# Antibody substitutions at an interface with primosomal replication protein N

The starting design was an antibody Fv modelled against primosomal replication protein N from Betaproteobacteria. All structures were predictions, and each binding outcome was calculated from them rather than measured.

Target sequence: MQNRLVLTVTVDREDALRYTPAGLPVVEMWLKHQSRQSAGGFERDVACDIQAVWVGEEAKKHAGKLAGRVMNVTGFLSQRSLRNPRLVLNIEYVEFVKG

Starting design: VH: QVQLLQSGAELVRPGSSVKISCKASGYTSTSAEYHWVKQRPGQGLEWIGQIYDTNGKTHYNGNFRDKATLTADKSSSTAYMHLSSLTSEDSAVYFCARFDLEPNDEAYWGQGTLVTVSA VL: DIQMTQSPASLSVSVGETVTITCRASENIDKRLIWYQQKQGKSPQLLVYAASILYDGVPSRFSGSGSGTQYSLKINSLQSEDFGSYYCQHVYSYPHTFGAGTKLEIK

The two are predicted to dock like this:
């Protein structure tokens, strides 16, 4: 079953690098997206903000250096937790734009 | 509310084996690793090993590689530790802990299982 | 294996005092360190993880600090419920070793 989200985003805010109790590096971010899309026979400007999380050693390599960057992200959506229905983008792959 | 419940105390003879269970309740669907820890009376904590509940991959402290076997059943949210060839040195309280692999930073400890090895 | 050297082994202190417990790792552990409290007869309880992040529900009089190989747990204005044993553990590499513990007793 598929759950794949691909976006071009600007990193609006990056939280400080943290580790889970298990010792996994975690970088949490707020991402902004703006584009023009065609749906239903009409063009429209769309914008969204989404919380994202990037876990692992690759995320650690970029920690503290993400705010303001433009990047193509690939990942999947989930709720934050069973008790928190807020959507979070779980980043699996990042490609930096312009650099 | 997440709780870890371990199986009850064991009184066993040297040379036998025991299987301790650790069941998570009030928490479902997330990936986790279960850790096992030994504590002899009046002594500190010793890490035995861990298991990932999604794929059963394990990591052992070398001191326990021939002593402990870890398994997990994600569908029942239960981790198990099998201790073999018991001696008096294995008499201890054994704890399990569940560390979430999600970025929600949750970690929980079981109440402990006393194992007493007595001739 | 990475050894965790925890000191002191025990402290005898009074309510209201400030105490500091230290852990030294034999190698850099990059802040991947947990502090636990264990009351007699109970399971360990997580106080601080990632060297300095307070676990949810833990009083703010507890704080962790450090980097590299040197780490500390500080308890400000000690309360009667804070007596017990304290352990550090690294989660940097396998095995995830503990310090030997610090027993905190009422003077």
């Amino acid at each position: 079953m598929q759950n794949r989200l691909v976006l071009t985003v600007t990193v609006d805010r990056e939280d400080a690098l943290r580790y889970t109790p298990a010792g996994l590096p975690v970088v949490e971010m707020w991402l902004k997206h703006q584009s023009r899309q065609s749906a239903g026979g009409f063009e429209r400007d769309v914008a969204c903000d989404i919380q994202a999380v990037w876990v692992g050693e690759e995320a650690k390599k970029h920690a503290g250096k993400l705010a303001g960057r433009v990047m193509n992200v690939t990942g999947f959506l989930s709720q934050r937790s069973l008790r928190n229905p807020r959507l979070v983008l779980n980043i699996e792959y990042v490609e930096f734009v312009k650099g | 509310q997440v709780q870890l419940l371990q199986s009850g105390a064991e009184l066993v003879r040297p040379g036998s084996s025991v299987k301790i269970s650790c069941k998570a309740s009030g928490y479902t669907s997330t990936s986790a690793e279960y850790h096992w820890v030994k504590q002899r009376p009046g002594q500190g904590l010793e890490w035995i090993g861990q298991i990932y509940d999604t794929n059963g991959k394990t990591h052992y402290n070398g001191n326990f590689r021939d002593k402990a076997t870890l398994t997990a059943d994600k569908s029942s949210s239960t981790a198990y530790m099998h201790l073999s060839s018991l001696t008096s040195e294995d008499s201890a309280v054994y704890f399990c802990a569940r560390f979430d692999l999600e970025p929600n930073d949750e970690a929980y400890w079981g109440q402990g299982t006393l194992v007493t090895v007595s001739a | 294996d990475i050894q965790m050297t925890q000191s002191p082994a025990s402290l005898s202190v009074s309510v209201g005092e400030t105490v500091t417990i230290t852990c030294r790792a034999s190698e850099n552990i990059d802040k991947r360190l947990i502090w636990y409290q264990q009351k007699q007869g109970k399971s360990p309880q997580l106080l601080v993880y990632a060297a300095s992040i307070l676990y949810d529900g833990v009083p703010s009089r507890f704080s962790g600090s450090g980097s590299g190989t040197q780490y500390s747990l500080k308890i400000n204005s000690l309360q009667s419920e804070d007596f017990g044993s304290y352990y550090c553990q690294h989660v940097y590499s396998y095995p995830h070793t503990f310090g030997a513990g610090t027993k905190l007793e009422i003077k």

Numbering runs sequentially along each chain, not by an antibody scheme. The Fv gathered around a target strand and loop spanning Arg18 to Val26. In heavy-chain CDR-H3, Phe99 lay against target Pro21 and Ala22, while Pro103 and Asp105 engaged target Arg18. Light-chain Asp30, Arg32, Tyr49 and Ala50 surrounded target Tyr19, the first two also forming salt bridges with target Lys60 and Glu57, respectively.

Each candidate was built from the baseline, the best design up to that point, and compared with it.

## Candidate 1

Heavy-chain A107G with light-chain R32Q and Y49H sent computed binding sharply down. Light-chain Arg32 had paired with target Glu57, framework Tyr49 had covered target Tyr19 to Pro21, and heavy-chain Ala107 had grazed that proline. The candidate could not be placed reliably, so its new contacts were unknown and no single substitution could be blamed.

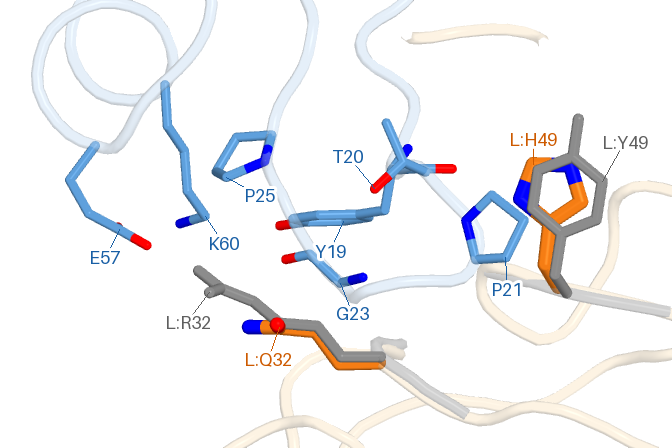
Light-chain R32Q and Y49H are overlaid on the earlier pose near target Tyr19, Pro21 and Glu57, with old side chains gray, new ones orange and target residues blue. In every panel, a dashed line is a polar contact in that particular model; only those that persist from model to model count as bonds in the text.

## Candidate 2

With heavy-chain E33Q and light-chain K31D and Y94R, computed binding went up, and all three entered the baseline. Before and after, heavy-chain position 33 only brushed target Ala22, light-chain position 31 only brushed target Tyr19, and light-chain position 94 made no lasting contact. Light-chain Arg32 gained packing against target Gly23, but the contacts did not reveal which substitution helped.

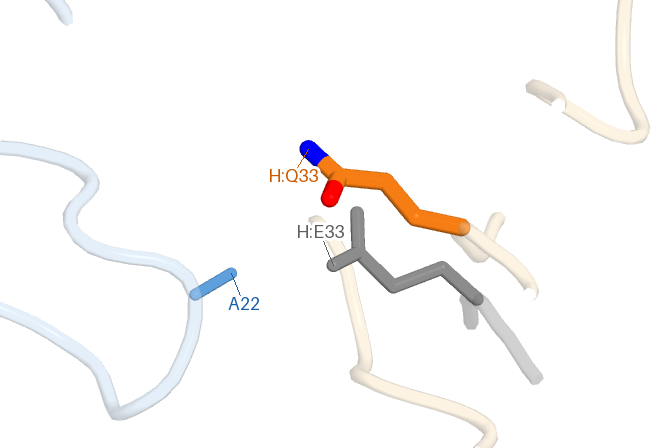
Heavy-chain E33Q is shown beside target Ala22.

## Candidate 3

Light-chain I34V left computed binding about level and was not kept. Both side chains at this CDR-L1 position scarcely reached target Pro21. Elsewhere, gains and losses may have offset each other: light-chain Leu46, for example, picked up contact with that proline while heavy-chain Ala107 lost it.

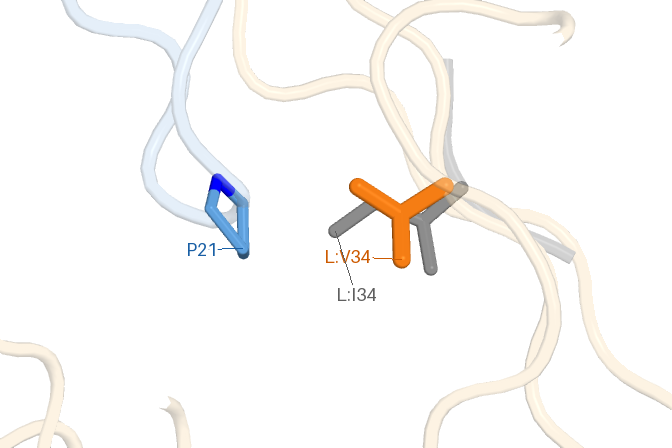
Light-chain I34V is shown beside target Pro21.

## Candidate 4

Computed binding fell steeply with light-chain R32L. The CDR-L1 arginine had rested against target Tyr19, Gly23 and Pro25, hydrogen-bonded to the Gly23 backbone and formed a salt bridge with Glu57. Leucine, shorter and nonpolar, retained only the Tyr19 contact, and neighbouring light-chain Asp30 lost its bridge to target Lys60. Arginine's reach and polar tip apparently outweighed any repulsion from that nearby lysine.

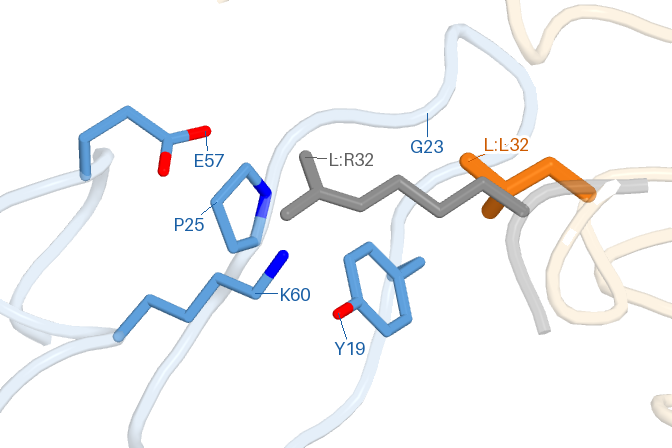
Light-chain R32L is shown with target Tyr19, Gly23, Pro25, Glu57 and Lys60.

## Candidate 5

Heavy-chain F99W, P103N and D105L together drove computed binding far down. In the baseline, these CDR-H3 residues had supplied packing against target Pro21, Ala22 and a patch of valines, plus a backbone hydrogen bond and a salt bridge to target Arg18. Leucine could not form that bridge, but with no dependable model of the new complex, the cause remained uncertain.

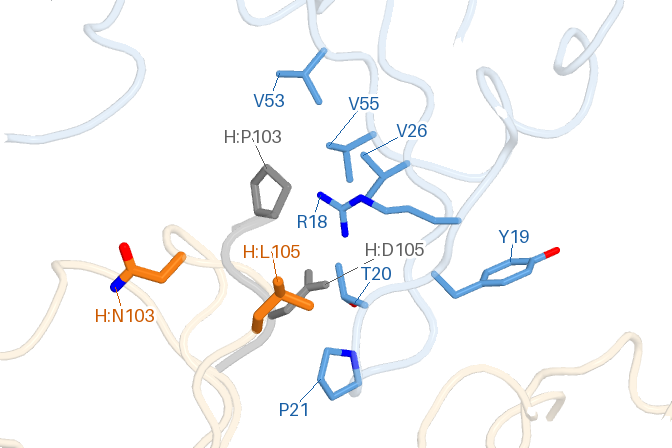
Heavy-chain P103N and D105L are overlaid on the earlier pose near target Arg18, Pro21, Val26, Val53 and Val55.

## Candidate 6

After heavy-chain P103S and D105E, computed binding went down. Proline had made a backbone hydrogen bond to target Arg18 and covered Val26, Val53 and Val55, whereas serine merely skimmed target Arg80. The longer acid at position 105 paired with Arg80 in place of Arg18. The new bridge seemingly did not repay the lost contacts, although the two substitutions were not tested separately.

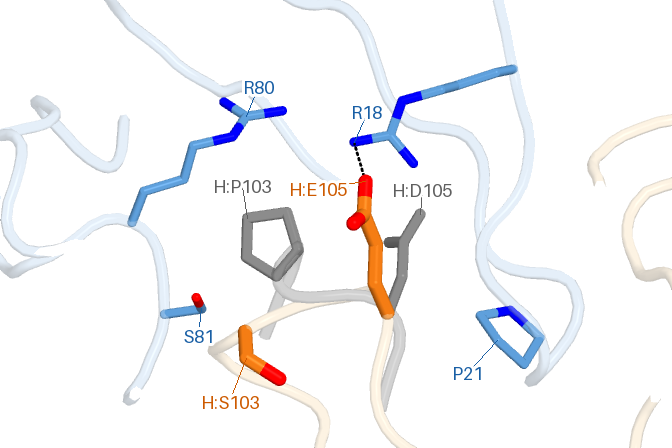
Heavy-chain P103S and D105E are shown near target Arg18, Pro21 and Arg80, with the old binder overlaid on the new pose.

## Candidate 7

Heavy-chain E102D raised computed binding and was carried forward. The CDR-H3 glutamate had made marginal contact with target Thr20, and aspartate had no consistent target partner, so contacts did not explain the gain. The shorter acid may have suited the loop's conformation.

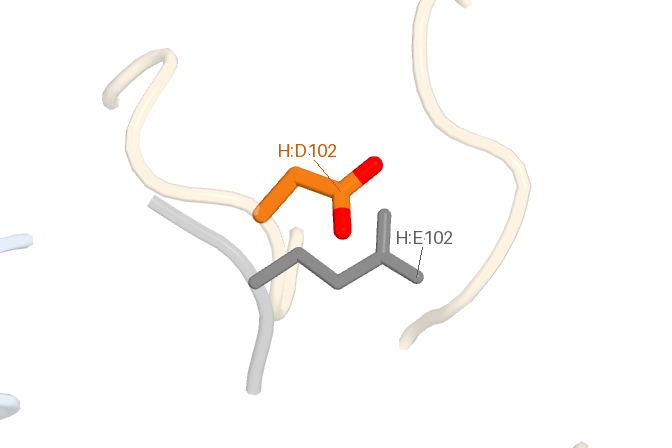
Heavy-chain E102D is shown with no target residue close enough to draw.

## Candidate 8

Computed binding rose with heavy-chain F99M and light-chain A50S, and the pair joined the baseline. Flexible methionine preserved phenylalanine's contacts with target Pro21 and Ala22. In CDR-L2, serine stayed against target Tyr19, as alanine had, and added a hydrogen bond to its backbone. Light-chain Ile34 and Leu46 also settled against target Pro21. The extra bond or a closer fit around the proline could have helped, but neither substitution was isolated.

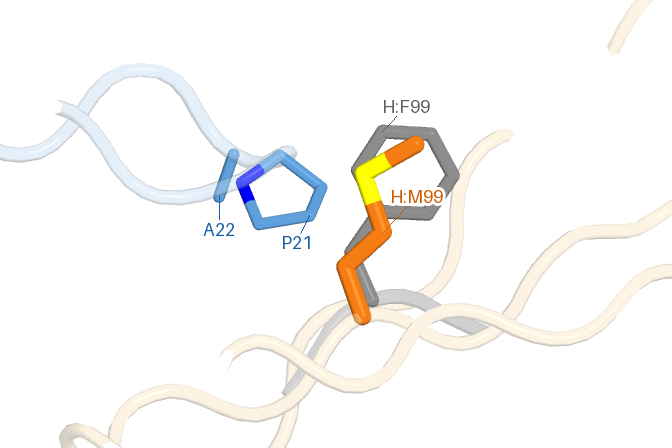
Heavy-chain F99M is shown with target Pro21 and Ala22.

## Candidate 9

Light-chain S50P produced a large drop in computed binding. Serine had touched target Tyr19 and hydrogen-bonded to its backbone. Proline has neither a hydroxyl nor a backbone NH, and its ring might have distorted CDR-L2, though the prediction gave no trustworthy arrangement in which to check this.

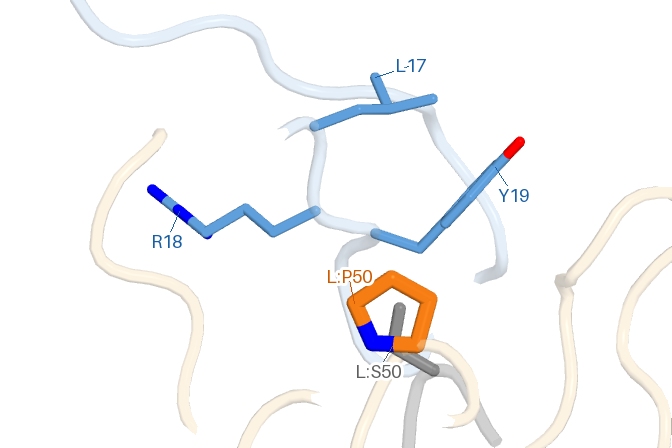
Light-chain S50P is shown with target Leu17, Arg18 and Tyr19.

## Candidate 10

Computed binding hardly moved with light-chain D31E, so the baseline stood. Aspartate by now lay against target Tyr19, while glutamate kept the charge but only grazed that residue. This CDR-L1 contact therefore seemed to contribute little.

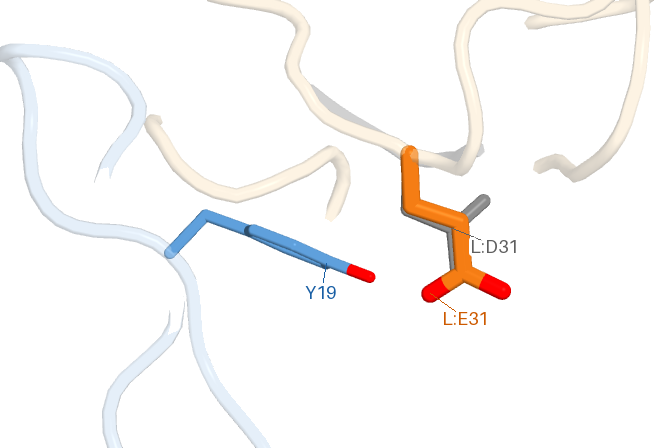
Light-chain D31E is shown beside target Tyr19.

## Candidate 11

Light-chain L33F made no appreciable difference to computed binding and was set aside. Neither side chain steadily contacted the target, which may explain why the larger ring was tolerated. Light-chain Asp30 gained a backbone hydrogen bond to target Tyr19, while heavy-chain Thr30 lost contact with target Leu82.

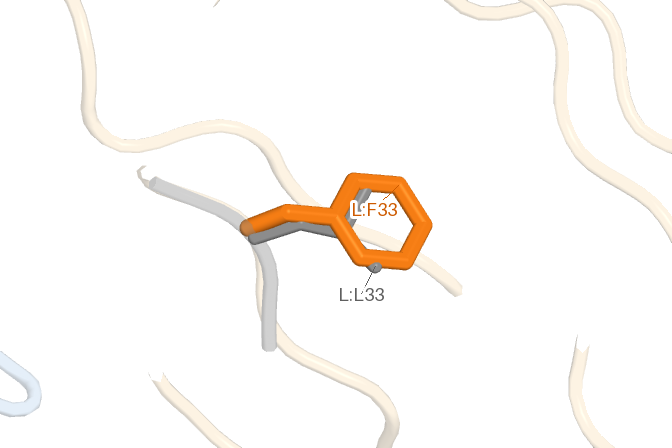
Light-chain L33F is shown without target residues, none being near enough to draw.

## Candidate 12

Combining heavy-chain Q33W with light-chain S50T and V91Q brought computed binding down sharply. Tryptophan lost glutamine's faint contact with target Ala22, while threonine retained the hydrogen bond to the target Tyr19 backbone. In CDR-L3, valine's packing against target Ala22 and Gly23 gave way to a hydrogen bond from glutamine to the Pro21 backbone. Light-chain Arg32 also lost its bond to target Gly23. A poorer fit around this target loop was plausible, but could not be traced to one substitution.

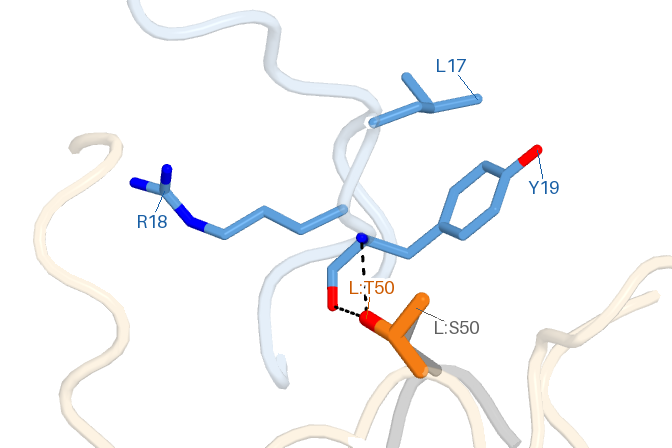
Light-chain S50T is shown with target Leu17, Arg18 and Tyr19.

## Candidate 13

A steep fall in computed binding followed heavy-chain A107V and light-chain S50A. Valine still met target Pro21, as alanine had, but removing the serine hydroxyl cost the hydrogen bond to target Tyr19. Heavy-chain Asp105 also lost packing against target Arg18. The missing bond, crowding by the branched valine, or both could have been responsible.

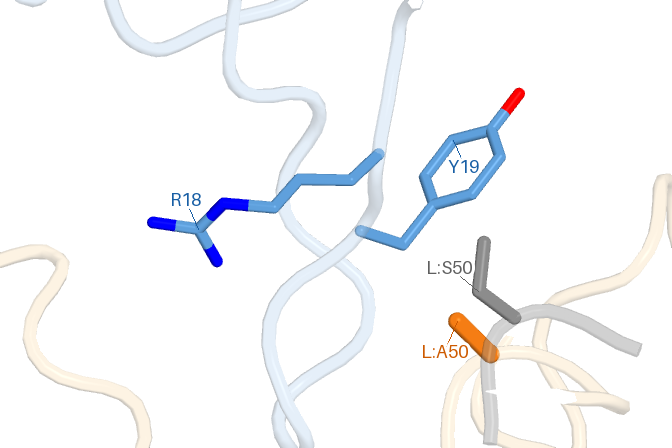
Light-chain S50A is shown with target Arg18 and Tyr19.

## Candidate 14

Heavy-chain M99E and P103I lowered computed binding. Glutamate kept methionine's contacts with target Pro21 and Ala22, but placing a charge against nonpolar residues probably carried a desolvation cost. Isoleucine preserved the backbone hydrogen bond to target Arg18 and the contact with Val53, yet exchanged Val26 for Arg80. Losing proline's rigidity may also have mattered.

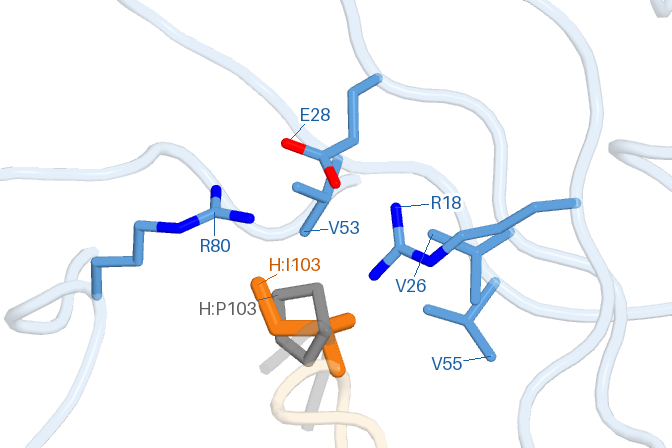
Heavy-chain P103I is shown with target Arg18, Val26, Val53 and Arg80.

## Candidate 15

Computed binding went far down with heavy-chain D102L and light-chain S50A and V91S. Leucine just reached target Asn90, where aspartate had lacked a partner. Alanine again gave up the hydrogen bond to target Tyr19, and serine at position 91 only skirted the target loop that valine had covered. These light-chain losses offered a likely explanation, though removing the heavy-chain acid could also have contributed.

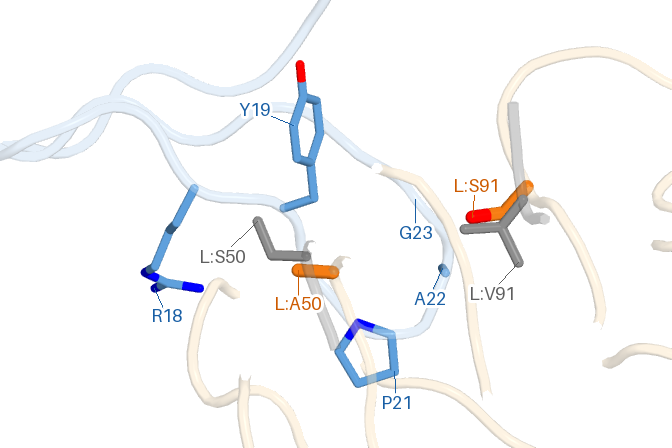
Light-chain V91S and S50A are shown with target Tyr19, Pro21, Ala22 and Gly23.

## The final design

Candidate 8 was the best overall, with computed binding far above the start and a confidently predicted interface. It carried heavy-chain E33Q, F99M and E102D and light-chain K31D, A50S and Y94R.

Final design: VH: QVQLLQSGAELVRPGSSVKISCKASGYTSTSAQYHWVKQRPGQGLEWIGQIYDTNGKTHYNGNFRDKATLTADKSSSTAYMHLSSLTSEDSAVYFCARMDLDPNDEAYWGQGTLVTVSA VL: DIQMTQSPASLSVSVGETVTITCRASENIDDRLIWYQQKQGKSPQLLVYSASILYDGVPSRFSGSGSGTQYSLKINSLQSEDFGSYYCQHVYSRPHTFGAGTKLEIK

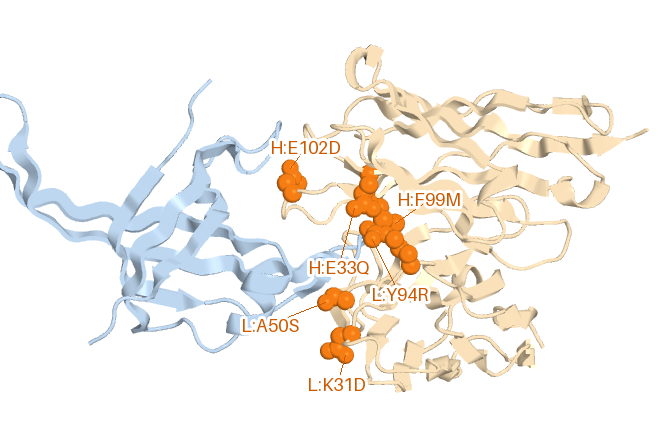
The final complex shows the target in pale blue and the binder in pale orange, with side chains that differ from the start as orange spheres.

## What this target wants from a binder

The predictions favored nonpolar cover for the target's Pro21–Gly23 loop, supplied by heavy-chain Met99 and Ala107 and light-chain Ile34, Leu46, Tyr49 and Val91. Candidates that included an acid at heavy-chain 99 or a polar residue at light-chain 91 fared worse, always alongside other substitutions.

Around target Tyr19, they favored a long, positive arginine at light-chain 32, reaching target Glu57 and the Gly23 backbone, and a small hydrogen-bonding serine at light-chain 50. Leucine at 32 and proline at 50 were the clearest choices to avoid, since each alone greatly reduced computed binding.

In heavy-chain CDR-H3, aspartate was preferred to glutamate at 102 despite making no steady contact. Evidence from combined substitutions also favored keeping rigid Pro103 against target Val26 and Val53, and the short acid Asp105 paired with target Arg18.